Reshaping a minibinder for DNA polymerase III subunit epsilon

The target is subunit epsilon of DNA polymerase III from Fokinia, or possibly one domain of it. In bacteria, epsilon proofreads newly copied DNA. The site spans helices, strands and loops, including a long stretch near the target's C-terminus, and the binder is a 68-residue protein with two helices.

Target sequence: MREIVLDVETSGLNPENGDKIIEIACIEVLDRKTIGQSFHTYVNPNVTISEEAFRIHGISAEFLKQYKEFSKIADEFLAFIEDSVLVIHNAKFDIKFLNHELGQMPNKVQLSYDRVIDTLQIARAKYPGAQNSLDALCKRFSISLDEREKHGALIDVTLLARVFMNMMAPTQNEIFLTRTVRPETSIDAYNVTEIALSEEEKQKHIALIEKLNLNLWQIK

Starting binder: SDEEKKEIYNQLVAAYIYFNSLYLAAIRTYYFDPNLTEEQRETLIELIEFYKEVLKKLQKRIEYYRNQ

In silico complex, binder last:
Amino acid sequence: MREIVLDVETSGLNPENGDKIIEIACIEVLDRKTIGQSFHTYVNPNVTISEEAFRIHGISAEFLKQYKEFSKIADEFLAFIEDSVLVIHNAKFDIKFLNHELGQMPNKVQLSYDRVIDTLQIARAKYPGAQNSLDALCKRFSISLDEREKHGALIDVTLLARVFMNMMAPTQNEIFLTRTVRPETSIDAYNVTEIALSEEEKQKHIALIEKLNLNLWQIK
Amino acid sequence: SDEEKKEIYNQLVAAYIYFNSLYLAAIRTYYFDPNLTEEQRETLIELIEFYKEVLKKLQKRIEYYRNQ
Repeated sequence: MREIVLDVETSGLNPENGDKIIEIACIEVLDRKTIGQSFHTYVNPNVTISEEAFRIHGISAEFLKQYKEFSKIADEFLAFIEDSVLVIHNAKFDIKFLNHELGQMPNKVQLSYDRVIDTLQIARAKYPGAQNSLDALCKRFSISLDEREKHGALIDVTLLARVFMNMMAPTQNEIFLTRTVRPETSIDAYNVTEIALSEEEKQKHIALIEKLNLNLWQIK
Repeated sequence: SDEEKKEIYNQLVAAYIYFNSLYLAAIRTYYFDPNLTEEQRETLIELIEFYKEVLKKLQKRIEYYRNQ
């Protein structure tokens, strides 16, 4: 059983007011035991980003101009999710944005709510009267939030996948990773290390990567 | 020159994209790799903090060049 944990970040709260998707993240969950492949992209919304949205994700409209618009990534996104069940926390929000953006496409594909598991609805049924935000559920299941300075779609789908597995299959003791996790962008043309890091920072970065000793990491 | 400033801005944006992808990959590894040793978990926390600081500096530099 293939299920896709999905989250989007947006330029605002309402797609009918011109707000757009700025980030999409998906993580494949297999038989509610194994984490598979991921799909992640930033999206150029071609609109201003509200101060509220900017406080949450920390990403400006100018930063996003280097990425493709939704229309250019939609087919890749749809190919990744296929006909799989979608797992989304507070799904009406994400589906509203996705269907608004997809509705601007020539093929006008729409995502049915019938294929969606809303983890907020499940949590409210299991834990009535409790806080059931993603952060609250992470605390309930002792999932660390220390790395969450700002919300991002990849961080959120990573945490939601663990929450989902804990709610649906609580007798499982381990979650497996079927593929090496690695950076999904290739931007070597800019020599990003040279502009971003001092010489001291470069040496520290190399030392940490060597100490970590995982094949998923590549230093350029 | 204005062309040099635009090139620097584009390089800073590319650097942000690159290090943000490394930051998020480190977080996914920390949460989902079942075979991490305790030393590797501690190293991942250090690496995550390293990327957070790099991203904060890049964001300030990007904002500086955006306002030029």

All structures and outcomes here are computed, and none has been checked by experiment. Each round makes substitutions in the running best, initially the starting binder, and is compared with it.

1. L24Q changes a first-helix leucine with no steady target contact, and Y51F changes a second-helix tyrosine that hydrogen-bonds to target H205 and rests against H205 and W217. The design ranks worse and is dropped. Binder Q24 reaches target L154, while F51 keeps the packing but has no hydroxyl for the hydrogen bond. That loss is a plausible cause, though the substitutions aren't tested separately.

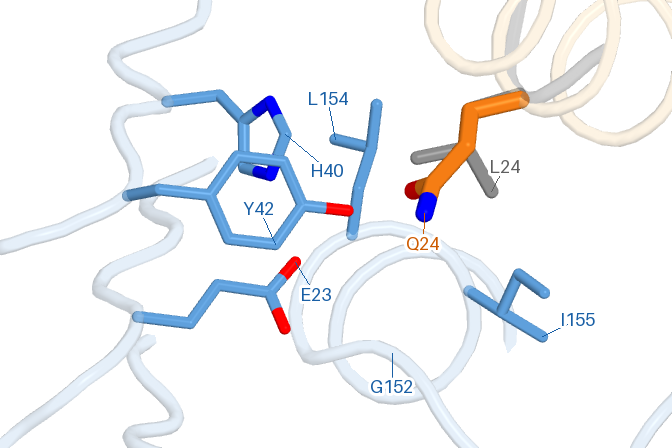
L24Q near target H40, Y42, L154 and I155, with the old side chain gray, the new one orange and target residues blue. These views use one predicted model apiece and draw its polar contacts as dashes; only those that persist from model to model count as bonds in the text.

2. I17K replaces a first-helix residue that grazes target I187, and K56R replaces a second-helix residue with no lasting contact. This pair outperforms the start in silico and becomes the running best. Neither new side chain holds on to the target, so direct contacts don't explain the gain. Elsewhere, binder I27 meets target T158, binder Q59 meets target F63, and binder R28 hydrogen-bonds to the backbone of target G36.

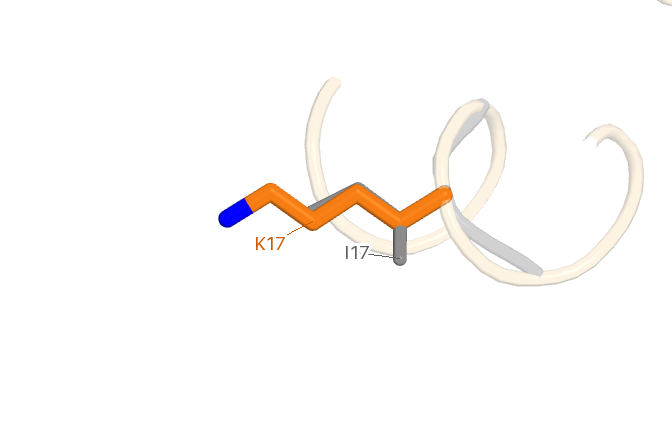
I17K, with the old binder laid onto the new pose and no target residue close enough to draw.

3. A25L and F32Y both enlarge first-helix residues. Binder A25 sits against target V181 and W217, and binder F32 against target I35, T158 and R162. The result is inferior by the score and is set aside. The binder shifts, putting its L25 against target P183 and W217 and its Y32 at a different patch, target Q121 and I122. Either the bulkier leucine or the added hydroxyl may fit the original pose poorly.

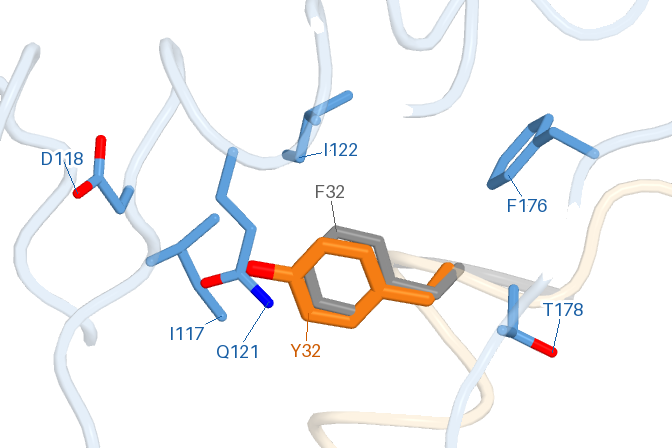
F32Y near target I117, D118, Q121 and I122, with the old binder laid onto the new pose.

4. E46I and F50A fall on the second helix. Binder E46 leans on target L208 and forms a salt bridge with K211, while binder F50 nestles among target L197, E201, K204, H205 and L208. The design ranks far worse, so the running best stands. Binder I46 keeps the leucine contact without the salt bridge, and A50 has no steady contact. Removing a ring from such a well-enclosed spot is the likelier source of damage.

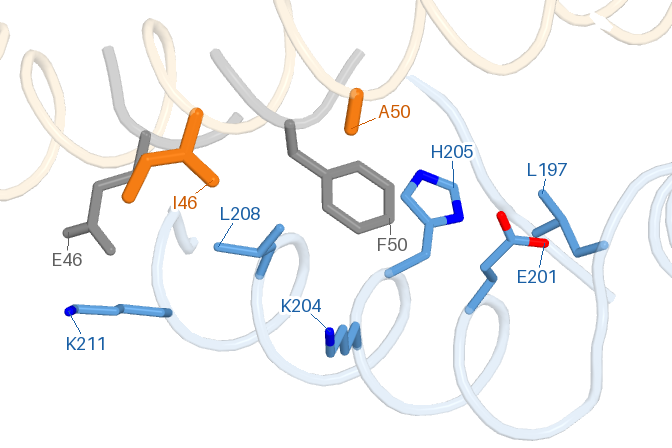
F50A and E46I with target L197, E201, K204, H205, L208 and K211.

5. Y16S shrinks a first-helix tyrosine lying against target F63, and F50E puts a charge in place of the ring between target L197 and L208. The pair underperforms in silico by a wide margin and is discarded. Binder S16 only brushes target F63, Q66 and Y67. Binder E50 makes a salt bridge with target K204 but loses the ring's other partners. One ion pair probably cannot replace the hydrophobic packing surrendered at the two positions.

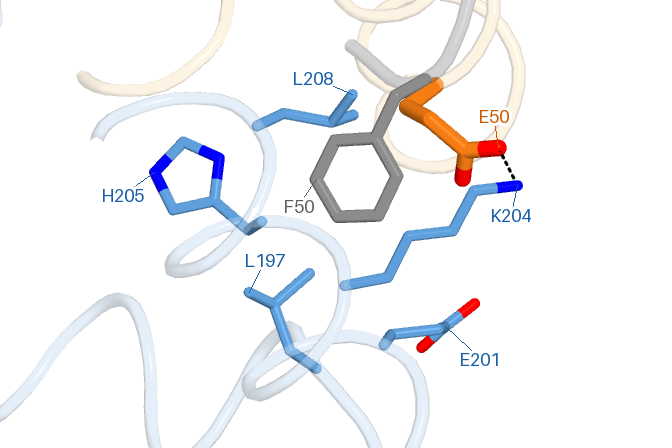
F50E with target L197, E201, K204, H205 and L208.

6. A25L, at the alanine beside target V181 and W217, now comes with E63D. Binder E63, on the second helix, hydrogen-bonds to target S60 and touches E62 and F63. By the score, this variant is inferior, and it is not kept. Binder L25 finds no new partners, and D63 loses hold of the target. Aspartate has glutamate's charge but is one carbon shorter, so it may simply fail to reach. The leucine is also suspect, having featured in round 3.

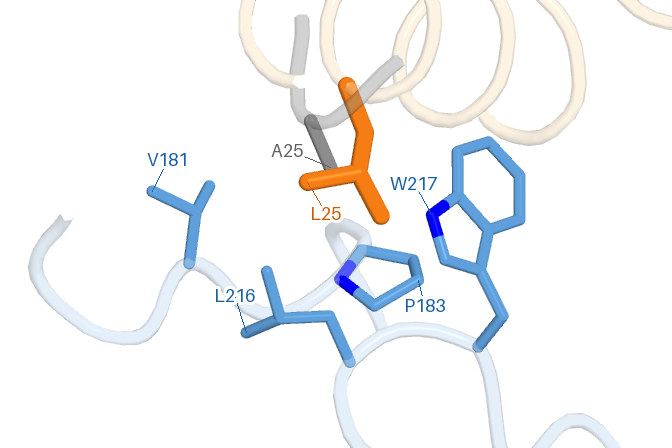
A25L with target V181, P183, L216 and W217.

7. F32K replaces the ring against target I35, T158 and R162, and T43V changes a second-helix threonine touching target L208, K211 and L212. The design ranks worse, leaving the running best in place. Binder V43, similar in shape to threonine, keeps the same neighbors. The pose moves, however, and binder K32 ends up against target F93, with a salt bridge to D94. As in round 3, a more polar residue at 32 accompanies a displaced binder, suggesting that the phenylalanine helps seat it.

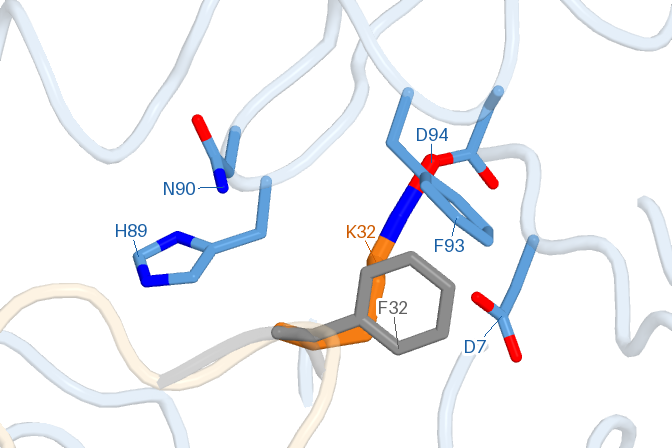
F32K near target H89, N90, F93 and D94, with the old binder laid onto the new pose.

8. Q40K and E63K put lysines on the second helix. Binder Q40 touches target L212 and hydrogen-bonds to its backbone, and binder E63 bonds to target S60 beside E62 and F63. In silico, the variant underperforms and is dropped. Binder K40 still touches the leucine but loses the hydrogen bond, and K63 makes no steady contact. Lysine is long enough at 63 but cannot accept a hydrogen bond, so with round 6 this hints that both reach and chemistry matter there.

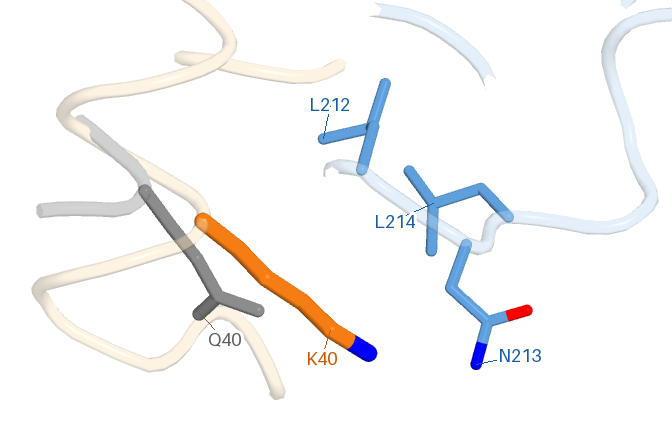
Q40K with target L212, N213 and L214.

9. L24A trims a leucine that in the running best touches target L154, and F50K replaces the ring surrounded by target L197, E201, K204, H205 and L208. The outcome is far inferior by the score, and neither is retained. Binder A24 still meets target L154, but K50 has no stable partner. The pose shifts, and binder A15 and Y18 leave target V192. Every replacement of binder F50 has come with a large drop, which points to the ring as an anchor.

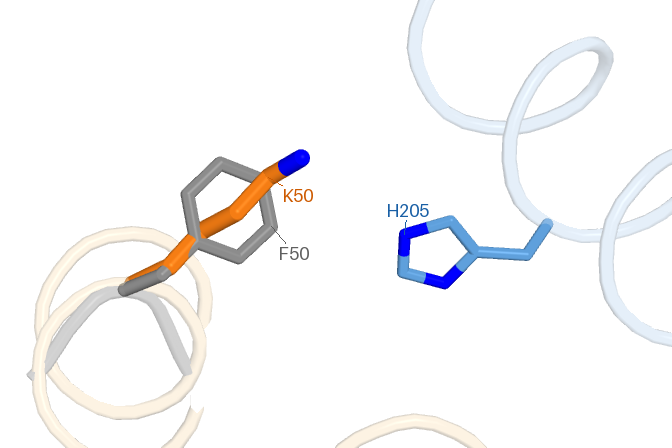
F50K near target H205, with the old binder laid onto the new pose.

10. R28K alters a first-helix arginine that touches target V181 and hydrogen-bonds to S38 and the G36 backbone. I45Y alters a second-helix residue that skims target D146. The design ranks about level, and the running best is unchanged. Binder K28 preserves the hydrogen bonds, though not the valine contact, and Y45 has no steady contact. Either basic side chain seems able to donate hydrogen bonds to this target strand.

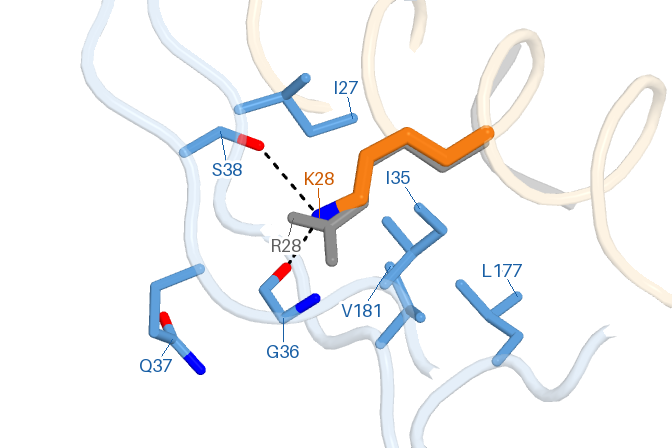
R28K with target I35, G36, Q37, S38 and V181.

11. L24A, at the contact with target L154, is paired with Y31F. Binder Y31, on the first helix, lies against target I143, T158 and L159, hydrogen-bonds to E147 and the S144 backbone, and bonds through its own backbone to R162. The variant performs much the same in silico and is not adopted. Binder A24 keeps its contact, and F31 packs against target I143, S144, L145, T158 and L159 without those hydrogen bonds. They appear dispensable, and alanine's tolerance here further implicates F50K in round 9.

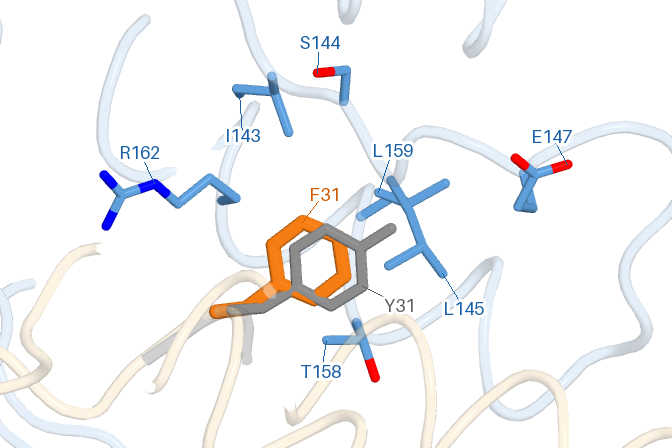
Y31F with target I143, S144, L145, E147, T158, L159 and R162.

12. Q59Y and R61M change the far part of the second helix. Binder Q59 hydrogen-bonds to the backbone of target G58 and touches F63, while binder R61 bonds to the backbone of target I195. This design ranks worse and is set aside. Binder Y59 only grazes target G58 and S60, and M61 has no lasting contact. Exposed backbone wants polar partners, so either lost bond could account for the drop.

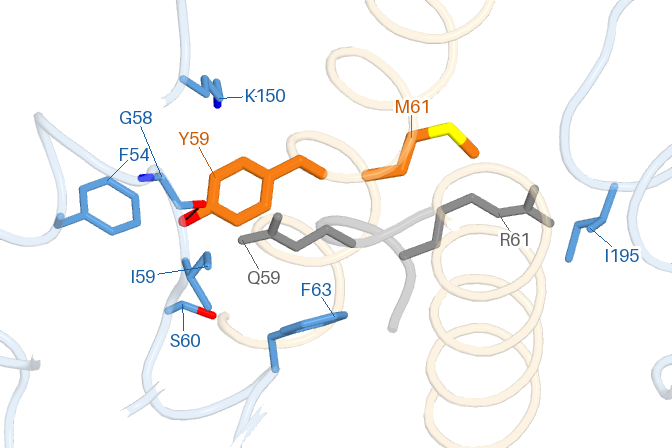
Q59Y and R61M with target G58, S60, F63 and I195.

13. L24I changes the leucine against target L154, and E46V changes the glutamate that touches target L208 and pairs with K211. By the score it is roughly a tie, so the running best stays. Binder I24 and V46 each keep their leucine neighbor, while the salt bridge disappears. That bridge seems to contribute little, making F50A the more convincing cause in round 4.

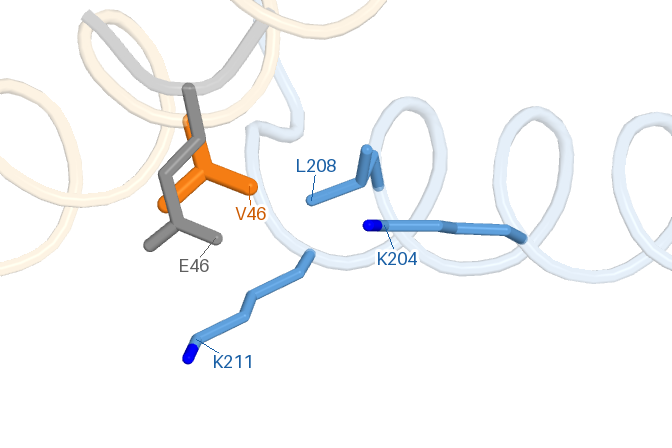
E46V with target K204, L208 and K211.

14. Y31I replaces the tyrosine that packs against target I143, T158 and L159 amid several hydrogen bonds. V54A shrinks a second-helix valine touching target L197. The design is superior by the score, and both substitutions carry forward. Binder I31 settles against target T158, L159 and R162, A54 hardly reaches target L197, and binder S21 gains target P183 and W217. A compact hydrophobic residue may suit position 31 better than a ring, though the alanine could also be responsible.

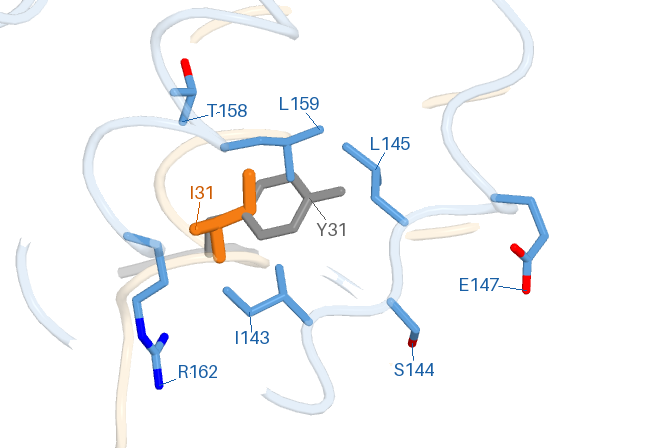
Y31I with target I143, S144, L145, E147, T158, L159 and R162.

15. E46M and E49Q remove negative charges from the second helix. In the running best, binder E46 only packs against target L208, and E49 has no steady contact. The pair ranks better and becomes the running best. Binder M46 keeps the same partner, and Q49 remains free. Methionine is a natural neighbor for leucine, but valine brought no gain in round 13, so greasiness alone is an incomplete explanation. Its longer reach or the change at 49 may matter.

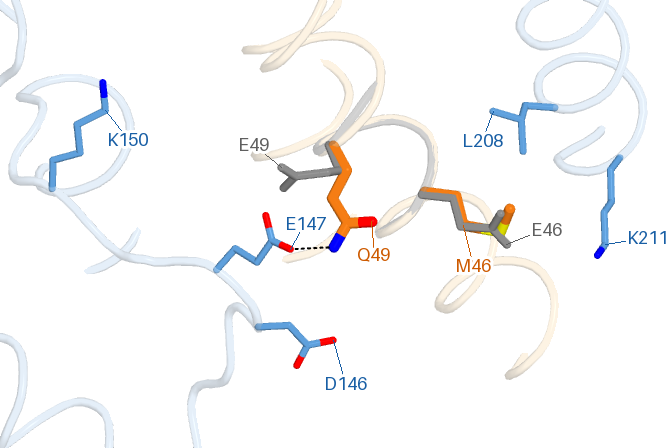
E46M and E49Q with target D146, E147, K150, L208 and K211.

16. L22Y enlarges a first-helix leucine resting on target W217, and I45V shortens the isoleucine that skims target D146. In silico the design is about even with the running best and is not kept. Binder Y22 retains the tryptophan contact and adds a hydrogen bond to target R182, while V45 has no steady contact. The new bond brings no evident benefit, perhaps because water can satisfy that arginine equally well.

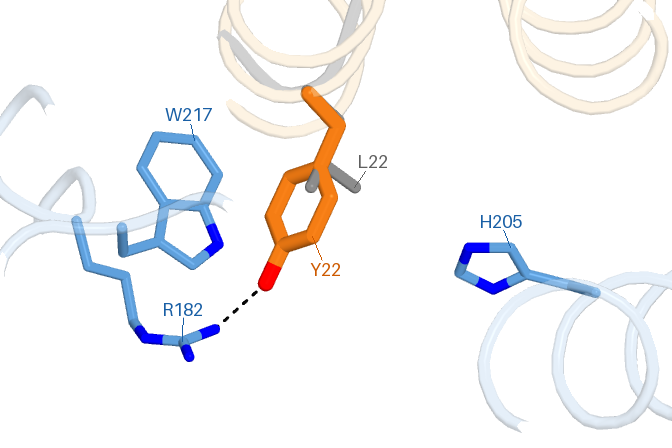
L22Y with target R182, H205 and W217.

The best design overall comes from round 15 and carries I17K, Y31I, E46M, E49Q, V54A and K56R. It ranks far better than the start, and its interface is predicted with confidence.

Final binder: SDEEKKEIYNQLVAAYKYFNSLYLAAIRTYIFDPNLTEEQRETLIMLIQFYKEALRKLQKRIEYYRNQ

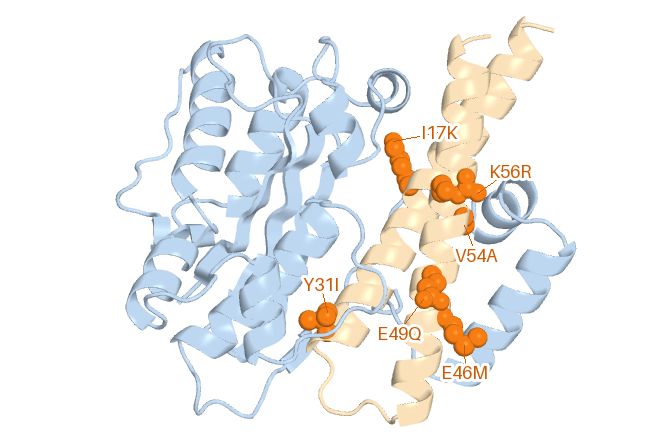
The whole final complex, with the target pale blue, the binder pale orange and side chains that differ from the start as orange spheres.

The predictions favor a binder built around two phenylalanines, although every substitution was tested with a partner. Binder F50 fills the space beside target L197, K204 and H205, and small or charged replacements accompany the largest losses. Binder F32 lies against target I35, T158 and R162, and designs with tyrosine or lysine there shift pose.

Around these, the models prefer a compact hydrophobic residue at binder 31, facing target T158 and L159, and alanine over leucine at 25. Methionine suits binder 46 beside target L208, where a salt bridge looks unnecessary. Binder 28 accepts arginine or lysine, 24 accepts several aliphatic residues, and 22 accepts leucine or tyrosine.

The predictions also favor keeping binder Y16 against target F63, along with the hydrogen bonds from binder Q40, Y51, Q59, R61 and E63. The main things to avoid are removing those polar partners and trading either phenylalanine for a charge, even one that finds a salt bridge.